# Interface variants of a minibinder against a MerR family regulator

The starting design was a 63-residue minibinder modelled with two helices lying against a MerR family transcriptional regulator from Actinomycetes.

Target sequence, possibly a single domain: MRIGELSRRTGVSTRLLRYYEQQGLLHPSRLPNGYRDFHEHAVQRVEQVRDLLKAGLSTEVIRELLPCFTGSGPTMRPVVDDWVAASLARELSEIEQRIETLTRNRDAIRTYLSQAARSEDLQEQVVAA

Starting binder sequence: SEREVQLINIIDDLQGNRRWLIKQLKNGKDMSGKERRKFEKELKKTEKKISDYMIALEKERAQ

Computed backbone of the complex, before any changes:
Amino acid sequence: MRIGELSRRTGVSTRLLRYYEQQGLLHPSRLPNGYRDFHEHAVQRVEQVRDLLKAGLSTEVIRELLPCFTGSGPTMRPVVDDWVAASLARELSEIEQRIETLTRNRDAIRTYLSQAARSEDLQEQVVAA
Amino acid sequence: SEREVQLINIIDDLQGNRRWLIKQLKNGKDMSGKERRKFEKELKKTEKKISDYMIALEKERAQ
């Protein structure tokens, strides 16, 4: 299907669908005339991407996780067996480590900004909490 | 089987990701060294996942 039909079926704008492709979340083929050609399963993939973005996941994380999932919305779940479970456990562990690092960095930056604001900007600013 | 179809679809998605990553590494002449290493790491992980899922598919087909 072309990008216009995919947009109509998913309710996702063509601009956002092109962004998904640019981020490596959709892999359409190209027709001889240069138009994008999306497989039928792209409908579910777009819905999954949208839901995971709404949950606050980055496009990098979504790209890594998404191939291991089936269904969409309330029915989205991992494909479960010993091989898949082990792969997902490694991905989960890596994601948790990245979250921990980012959280430490965020907290350090917040502390630094709070200290800098108090020592340099005398009376006009309340440090955000 | 349904399991076999699921594995085929997972592998197909991962192959699409692999092709996209290779394209980024080829076309990213202005890419920083840190950014390049990040894509290279993701590519290696993607290739390992493909290998693992292909083994799982082979086992499913042998049943």

Binder helix 1 ran along target loop residues V79, P67 and H27, with its N17 and W20 both resting against target R63. Helix 2 presented charged side chains to target E60, R63 and E64 and continued to target W83. All structures and binding outcomes were computed, and none was measured experimentally. Each mutant was built from and compared with the best design so far, termed the template.

## The acidic patch and neighbouring loops

With K38E in place, the binder was predicted to bind about as well as the starting template. K38 on helix 2 had formed a salt bridge with target E60, whereas glutamate found no stable partner and the binder adopted a different pose. The contacts did not explain this tolerance, and the change was not retained.

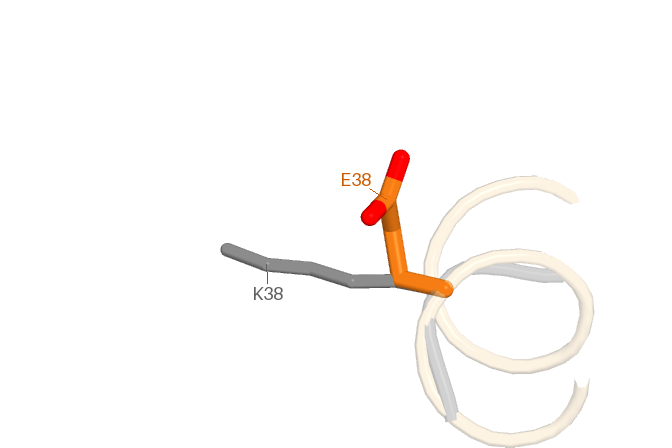
K38E, with the old binder laid onto the new pose, the old side chain gray and the new one orange; target residues, blue in other close-ups, are too distant to be drawn. The close-ups each come from a single predicted structure, whose polar contacts are dashed; the description keeps to bonds found in a majority of the models.

The L14Y mutant was a far stronger predicted binder and became the template. Leucine on helix 1 had touched target P67. Tyrosine kept that contact, reached target C68 and hydrogen-bonded to the backbone of target E64. Its broad ring and hydroxyl probably outweighed the contacts lost at binder K49 and I55.

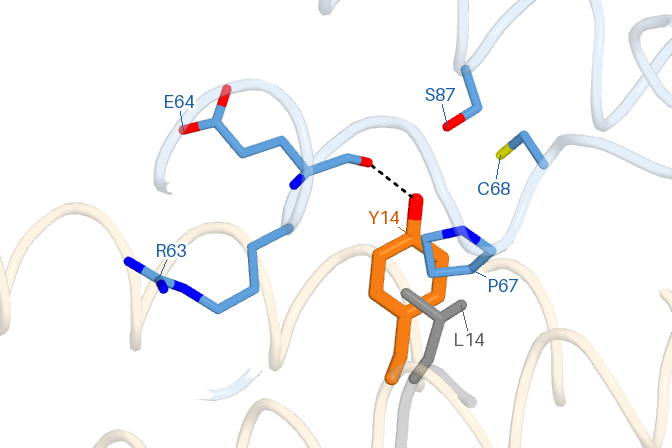
L14Y with target R63, E64, P67, C68 and S87.

Swapping in W20K on helix 1 gave a far weaker binder in the model. Tryptophan had hydrogen-bonded to the backbone of target Q22 and covered target Q22, Q23, G24 and R63. The mutant could not be placed reliably, suggesting that a flexible cation was a poor substitute for the flat indole.

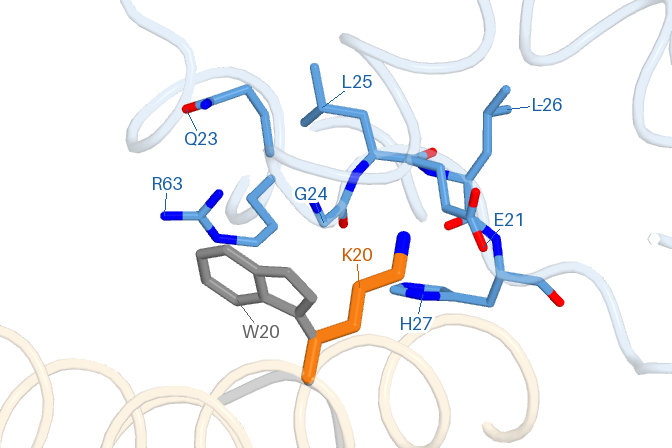
W20K laid onto the template's pose, near target Q23, G24, H27 and R63.

F39R left predicted binding essentially where it was and was not kept. Phenylalanine on helix 2 had only grazed target R63, and arginine put a like charge beside it. Binder E42 meanwhile lost its proximity to the acidic target E60 and E64, so the electrostatic effects may have cancelled.

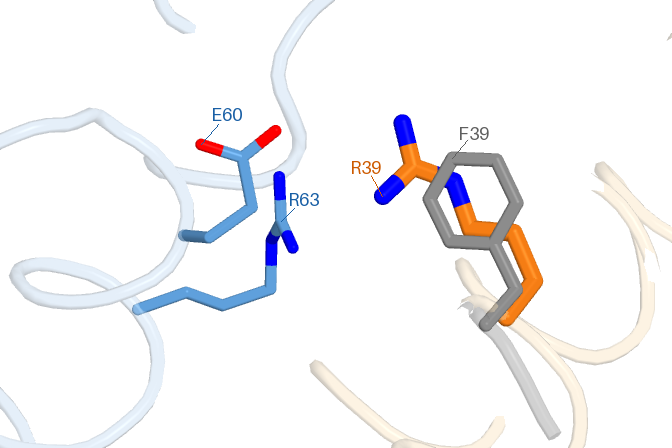
F39R with target E60 and R63.

When I10F was applied, modelled binding weakened sharply. Isoleucine on helix 1 had rested on target P67, and phenylalanine additionally reached target C68 and V79. These wider contacts did not explain the loss, although the rigid ring may have fitted the loop poorly.

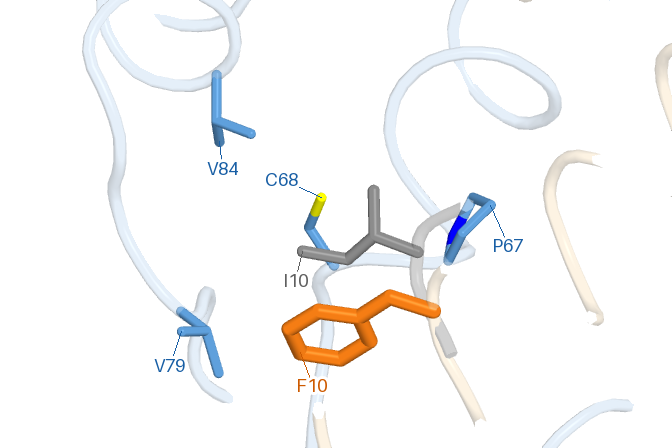
I10F with target P67, C68, V79 and V84.

For N17Y, the predicted outcome was a large loss of affinity. Asparagine on helix 1 had hydrogen-bonded to target H27 and the backbone of target R63, whereas the mutant had no well-defined binding mode. A bulky phenol presumably could not reproduce the geometry of the small amide.

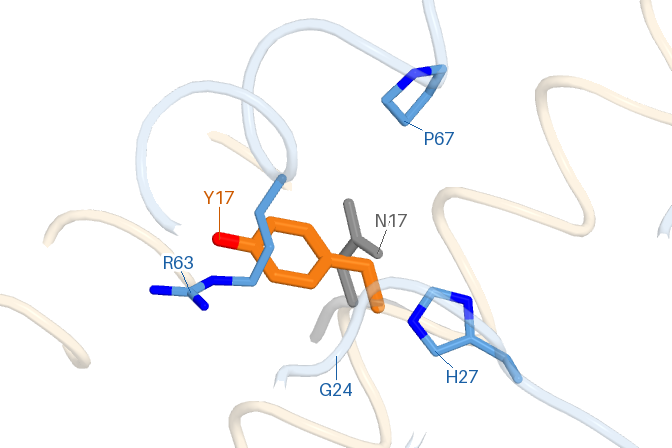
N17Y with target G24, H27, R63 and P67.

With K49L in place, the binder was expected to bind less well. Lysine on helix 2 had hydrogen-bonded to target S87 in the template. Leucine made no lasting contact and the pose shifted, suggesting a need for a longer, polar side chain.

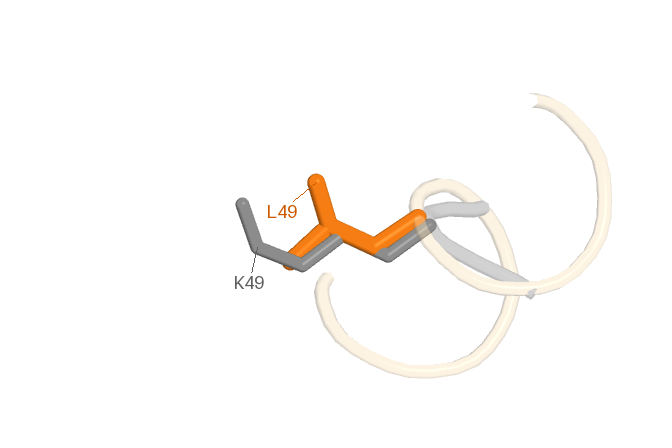
K49L, with the old binder laid onto the new pose and no target residue near enough to draw.

The Y14N mutant ranked far below the template in predicted binding, and its position on the target was uncertain. Asparagine can form hydrogen bonds, but was probably too short to replace the tyrosine's bond to the backbone of target E64 or its packing against target P67 and C68.

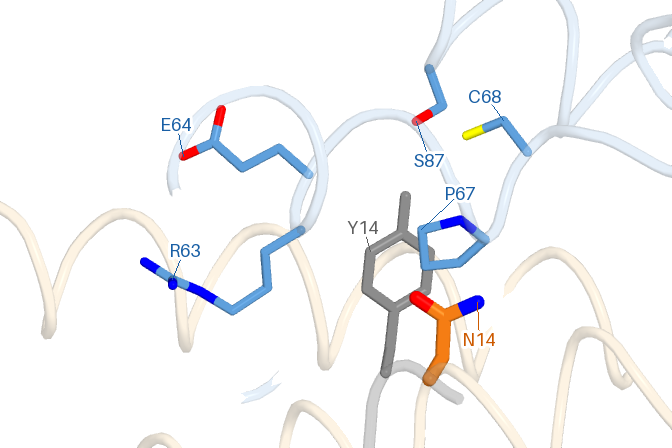
Y14N with target R63, E64, P67, C68 and S87.

Introducing W20R produced a much weaker predicted binder, with no dependable pose. Although planar and able to donate hydrogen bonds, the guanidinium group apparently could not replace the indole across target Q22 to G24, and its charge may have been repelled by target R63.

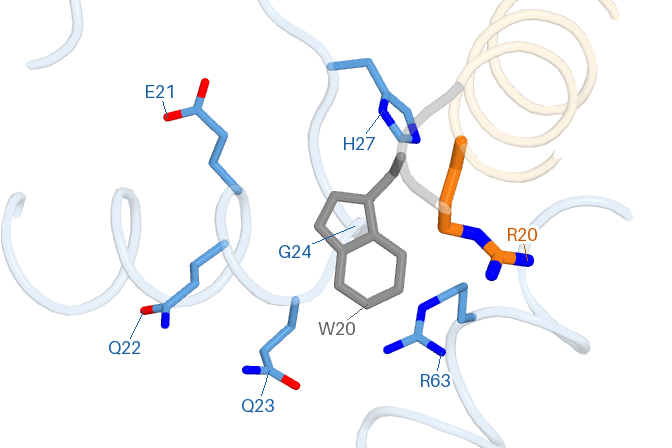
W20R with target Q22, Q23, G24, H27 and R63.

## The surface around target D81 and W83

A56Y moved predicted binding in neither direction, and the template stood. Alanine on helix 2 had made no persistent contact in the template, while tyrosine leaned against target W83. This added aromatic packing seemed to offer little net benefit.

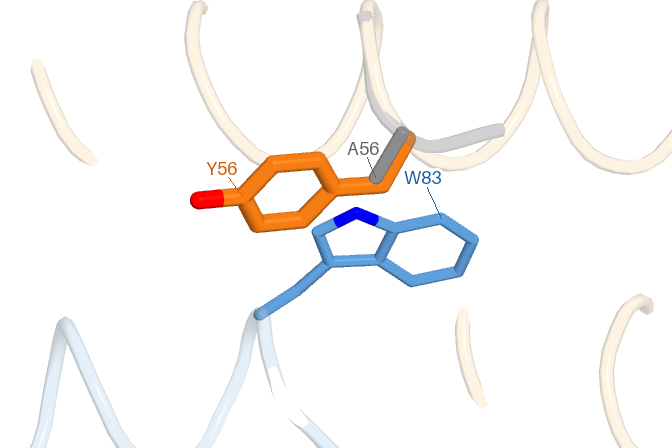
A56Y with target W83.

When K49R was applied, computed binding strengthened, and the change was carried forward with L14Y. In place of the lysine's hydrogen bond to target S87, arginine formed a salt bridge with target D81 and lay against target W83. Its flat, charged end probably suited a site offering both a carboxylate and an aromatic face.

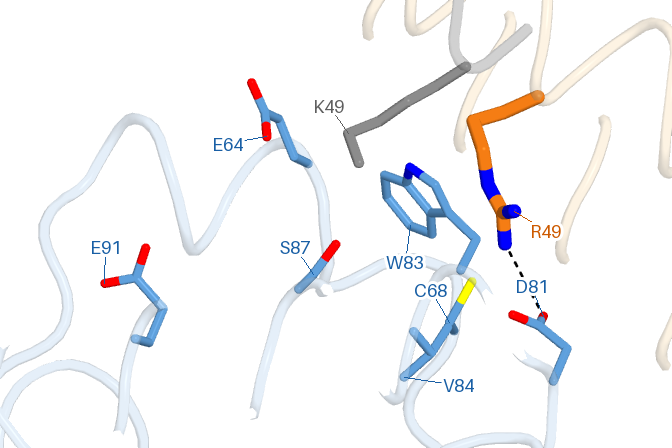
K49R with target E64, D81, W83 and S87.

For R49F, the prediction was a loss of affinity relative to this new template. Phenylalanine exchanged the contacts with target D81 and W83 for packing against target S87 and E91, and binder Y53 lost its hydrogen bond to target D81. As with leucine, an uncharged side chain seemed ill suited to these acidic surroundings.

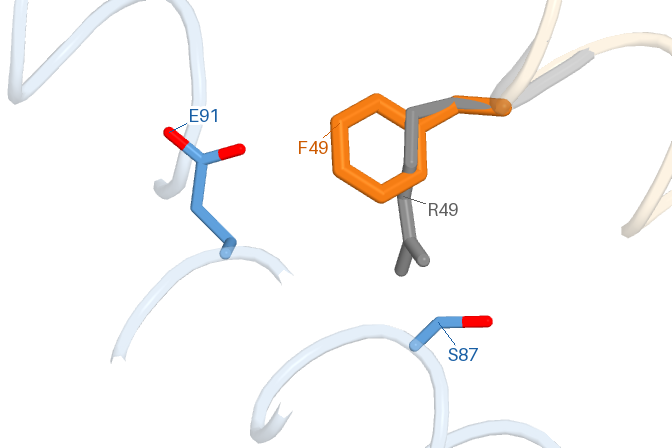
R49F, with the old binder laid onto the new pose, beside target S87 and E91.

## Helix 1 against target H27 and P67

With Y14R in place, the binder was predicted to bind far less well. Arginine still touched target P67 but left C68, and its hydrogen bond went to the target backbone at R63 instead of E64. The pose shifted, and binder D13, N17 and W20 lost contacts, possibly because the new charge lay close to target R45.

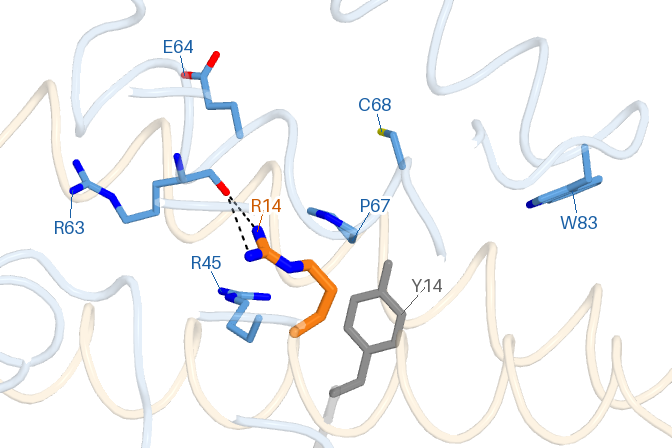
Y14R with target R45, R63, E64, P67 and C68.

The W20R mutant, now made on the template containing R49, was again a far weaker predicted binder. No reliable arrangement replaced the tryptophan's contacts with target Q22 to G24, H27 and R63, so the helix 2 change apparently could not compensate.

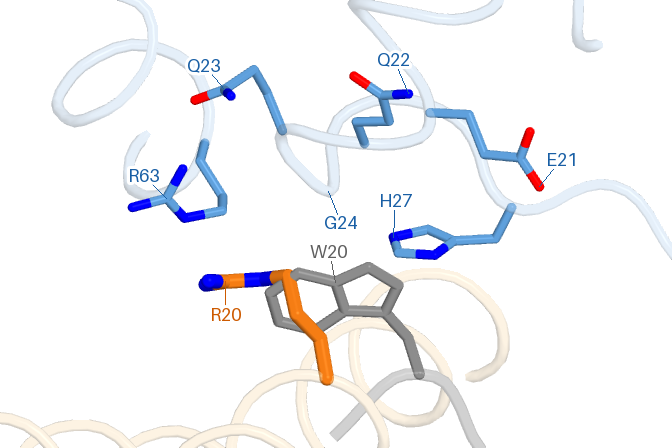
W20R with target E21, Q22, Q23, G24, H27 and R63.

Swapping in N17D left the binder much weaker in the model and without a clear pose. Aspartate matches asparagine in size but is charged and lacks its hydrogen bond donor. Together with N17Y, this suggested that target H27 and the backbone of target R63 favored the neutral amide itself.

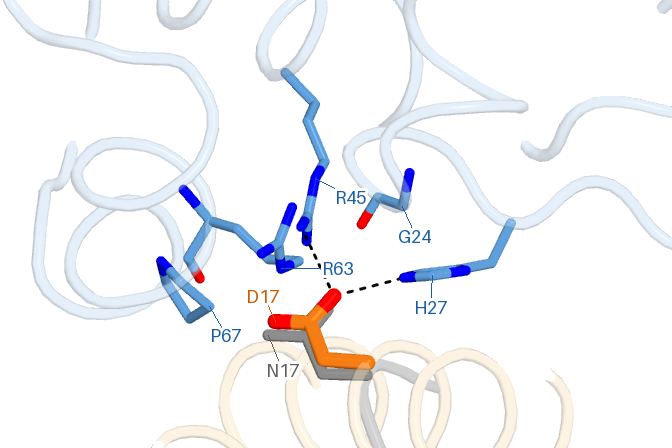
N17D with target G24, H27, R45, R63 and P67.

W20S pushed predicted binding steeply downward, and the complex could not be modelled with confidence. Serine offers little surface to replace the indole against target Q22 to G24, H27 and R63. Because it is neutral, loss of the ring seemed a better common explanation for the position 20 results than charge.

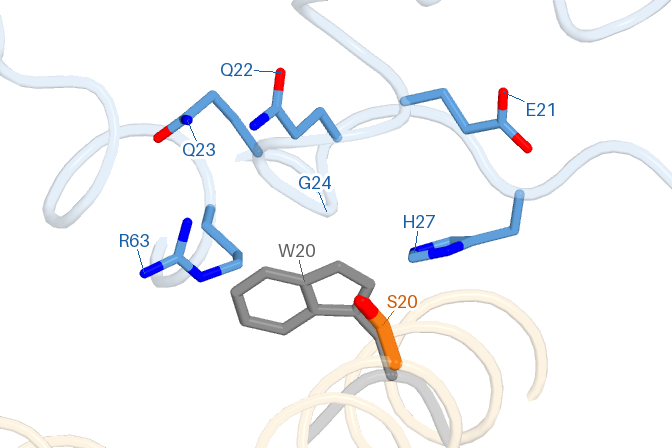
W20S with target Q22, Q23, G24, H27 and R63.

When I10F was applied to this template, computed binding again weakened greatly. The ring once more added target C68 and V79 to the P67 contact. Binder W20 and E42 lost packing against target H27 and R63, respectively, and binder R49 approached the like charge of target R90. The extra bulk may have disturbed the overall fit.

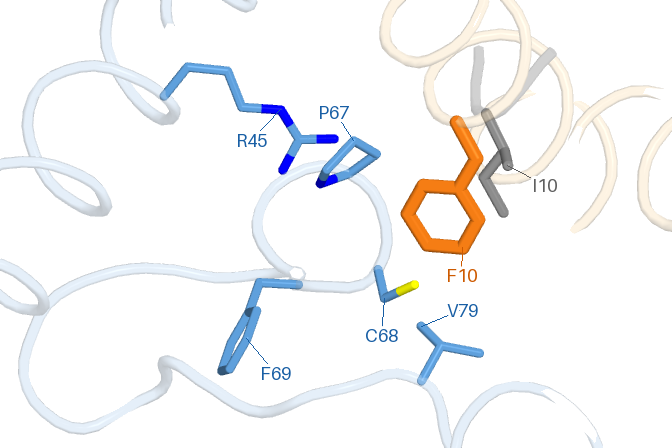
I10F with target R45, P67, C68, F69 and V79.

## Helix 2 against the target's charged residues

For E42K, the predicted result was reduced affinity. Glutamate had formed a salt bridge with target R63, despite lying near target E64. Lysine paired with target E60 instead, and binder W20 lost contact with target H27. The bridge to target R63 may have mattered more because that residue also supported binder N17 and W20.

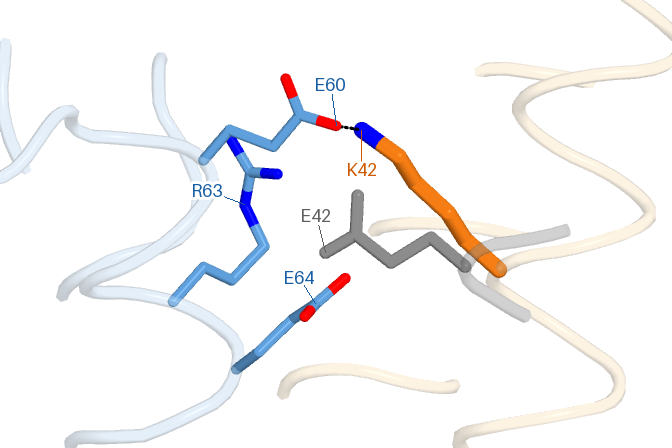
E42K with target E60, R63 and E64.

With A56K in place, the binder was expected to bind better, and the change was retained. Where alanine had lacked a stable partner, lysine formed a salt bridge with target D81. Binder Y53 gained a hydrogen bond to target W83, while target E64 lost both its bridge to binder K45 and its proximity to binder E42. Given the neutral A56Y result, charge pairing probably counted for more than size.

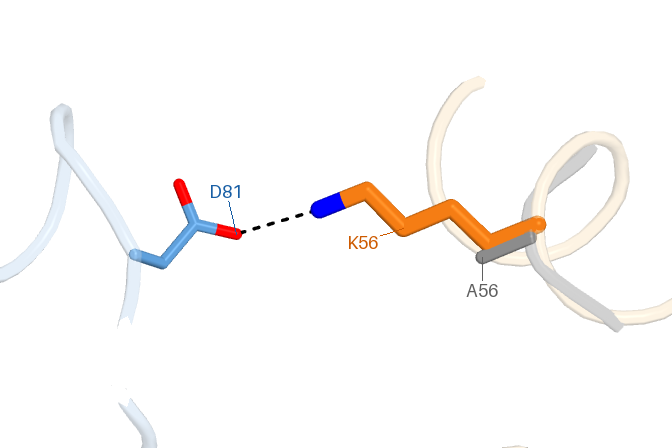
A56K with target D81.

## The interface as a whole

The best design combined L14Y, K49R and A56K. It had a confidently modelled interface and was predicted to bind far better than the starting design.

Final binder sequence: SEREVQLINIIDDYQGNRRWLIKQLKNGKDMSGKERRKFEKELKKTEKRISDYMIKLEKERAQ

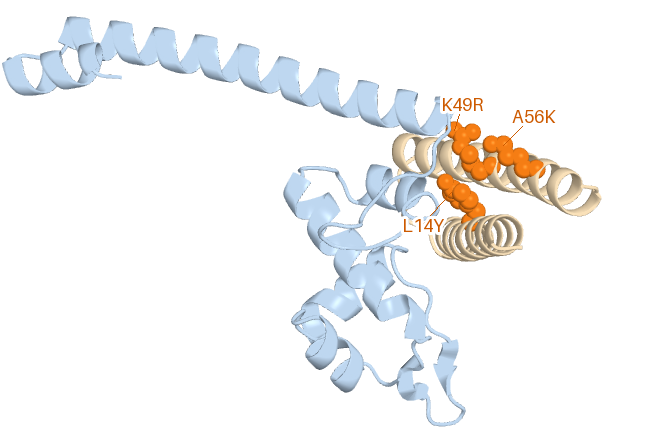
The final complex, with the target pale blue, the binder pale orange and side chains that differ from the start as orange spheres.

On binder helix 1, the predictions favored a compact aliphatic I10 against target P67, and Y14 spanning target P67, C68 and W83 while bonding to the backbone of target E64. They also favored the amide of N17 between target H27 and R63, and the indole of W20 across target Q22 to G24. These positions appeared to carry the interface. Phenylalanine at 10, asparagine or arginine at 14, and every replacement tried at 17 or 20 brought large predicted losses.

On helix 2, the predictions favored complementary charges: E42 opposite target R63, K56 opposite target D81, and R49 against target W83. The salt bridge from R49 ran to target E64 in the final model, suggesting that either nearby acid could serve. Hydrophobic residues at 49 and charge reversal at 42 were disfavored, whereas the changes tried at 38 and 39, and an aromatic ring at 56, made little predicted difference.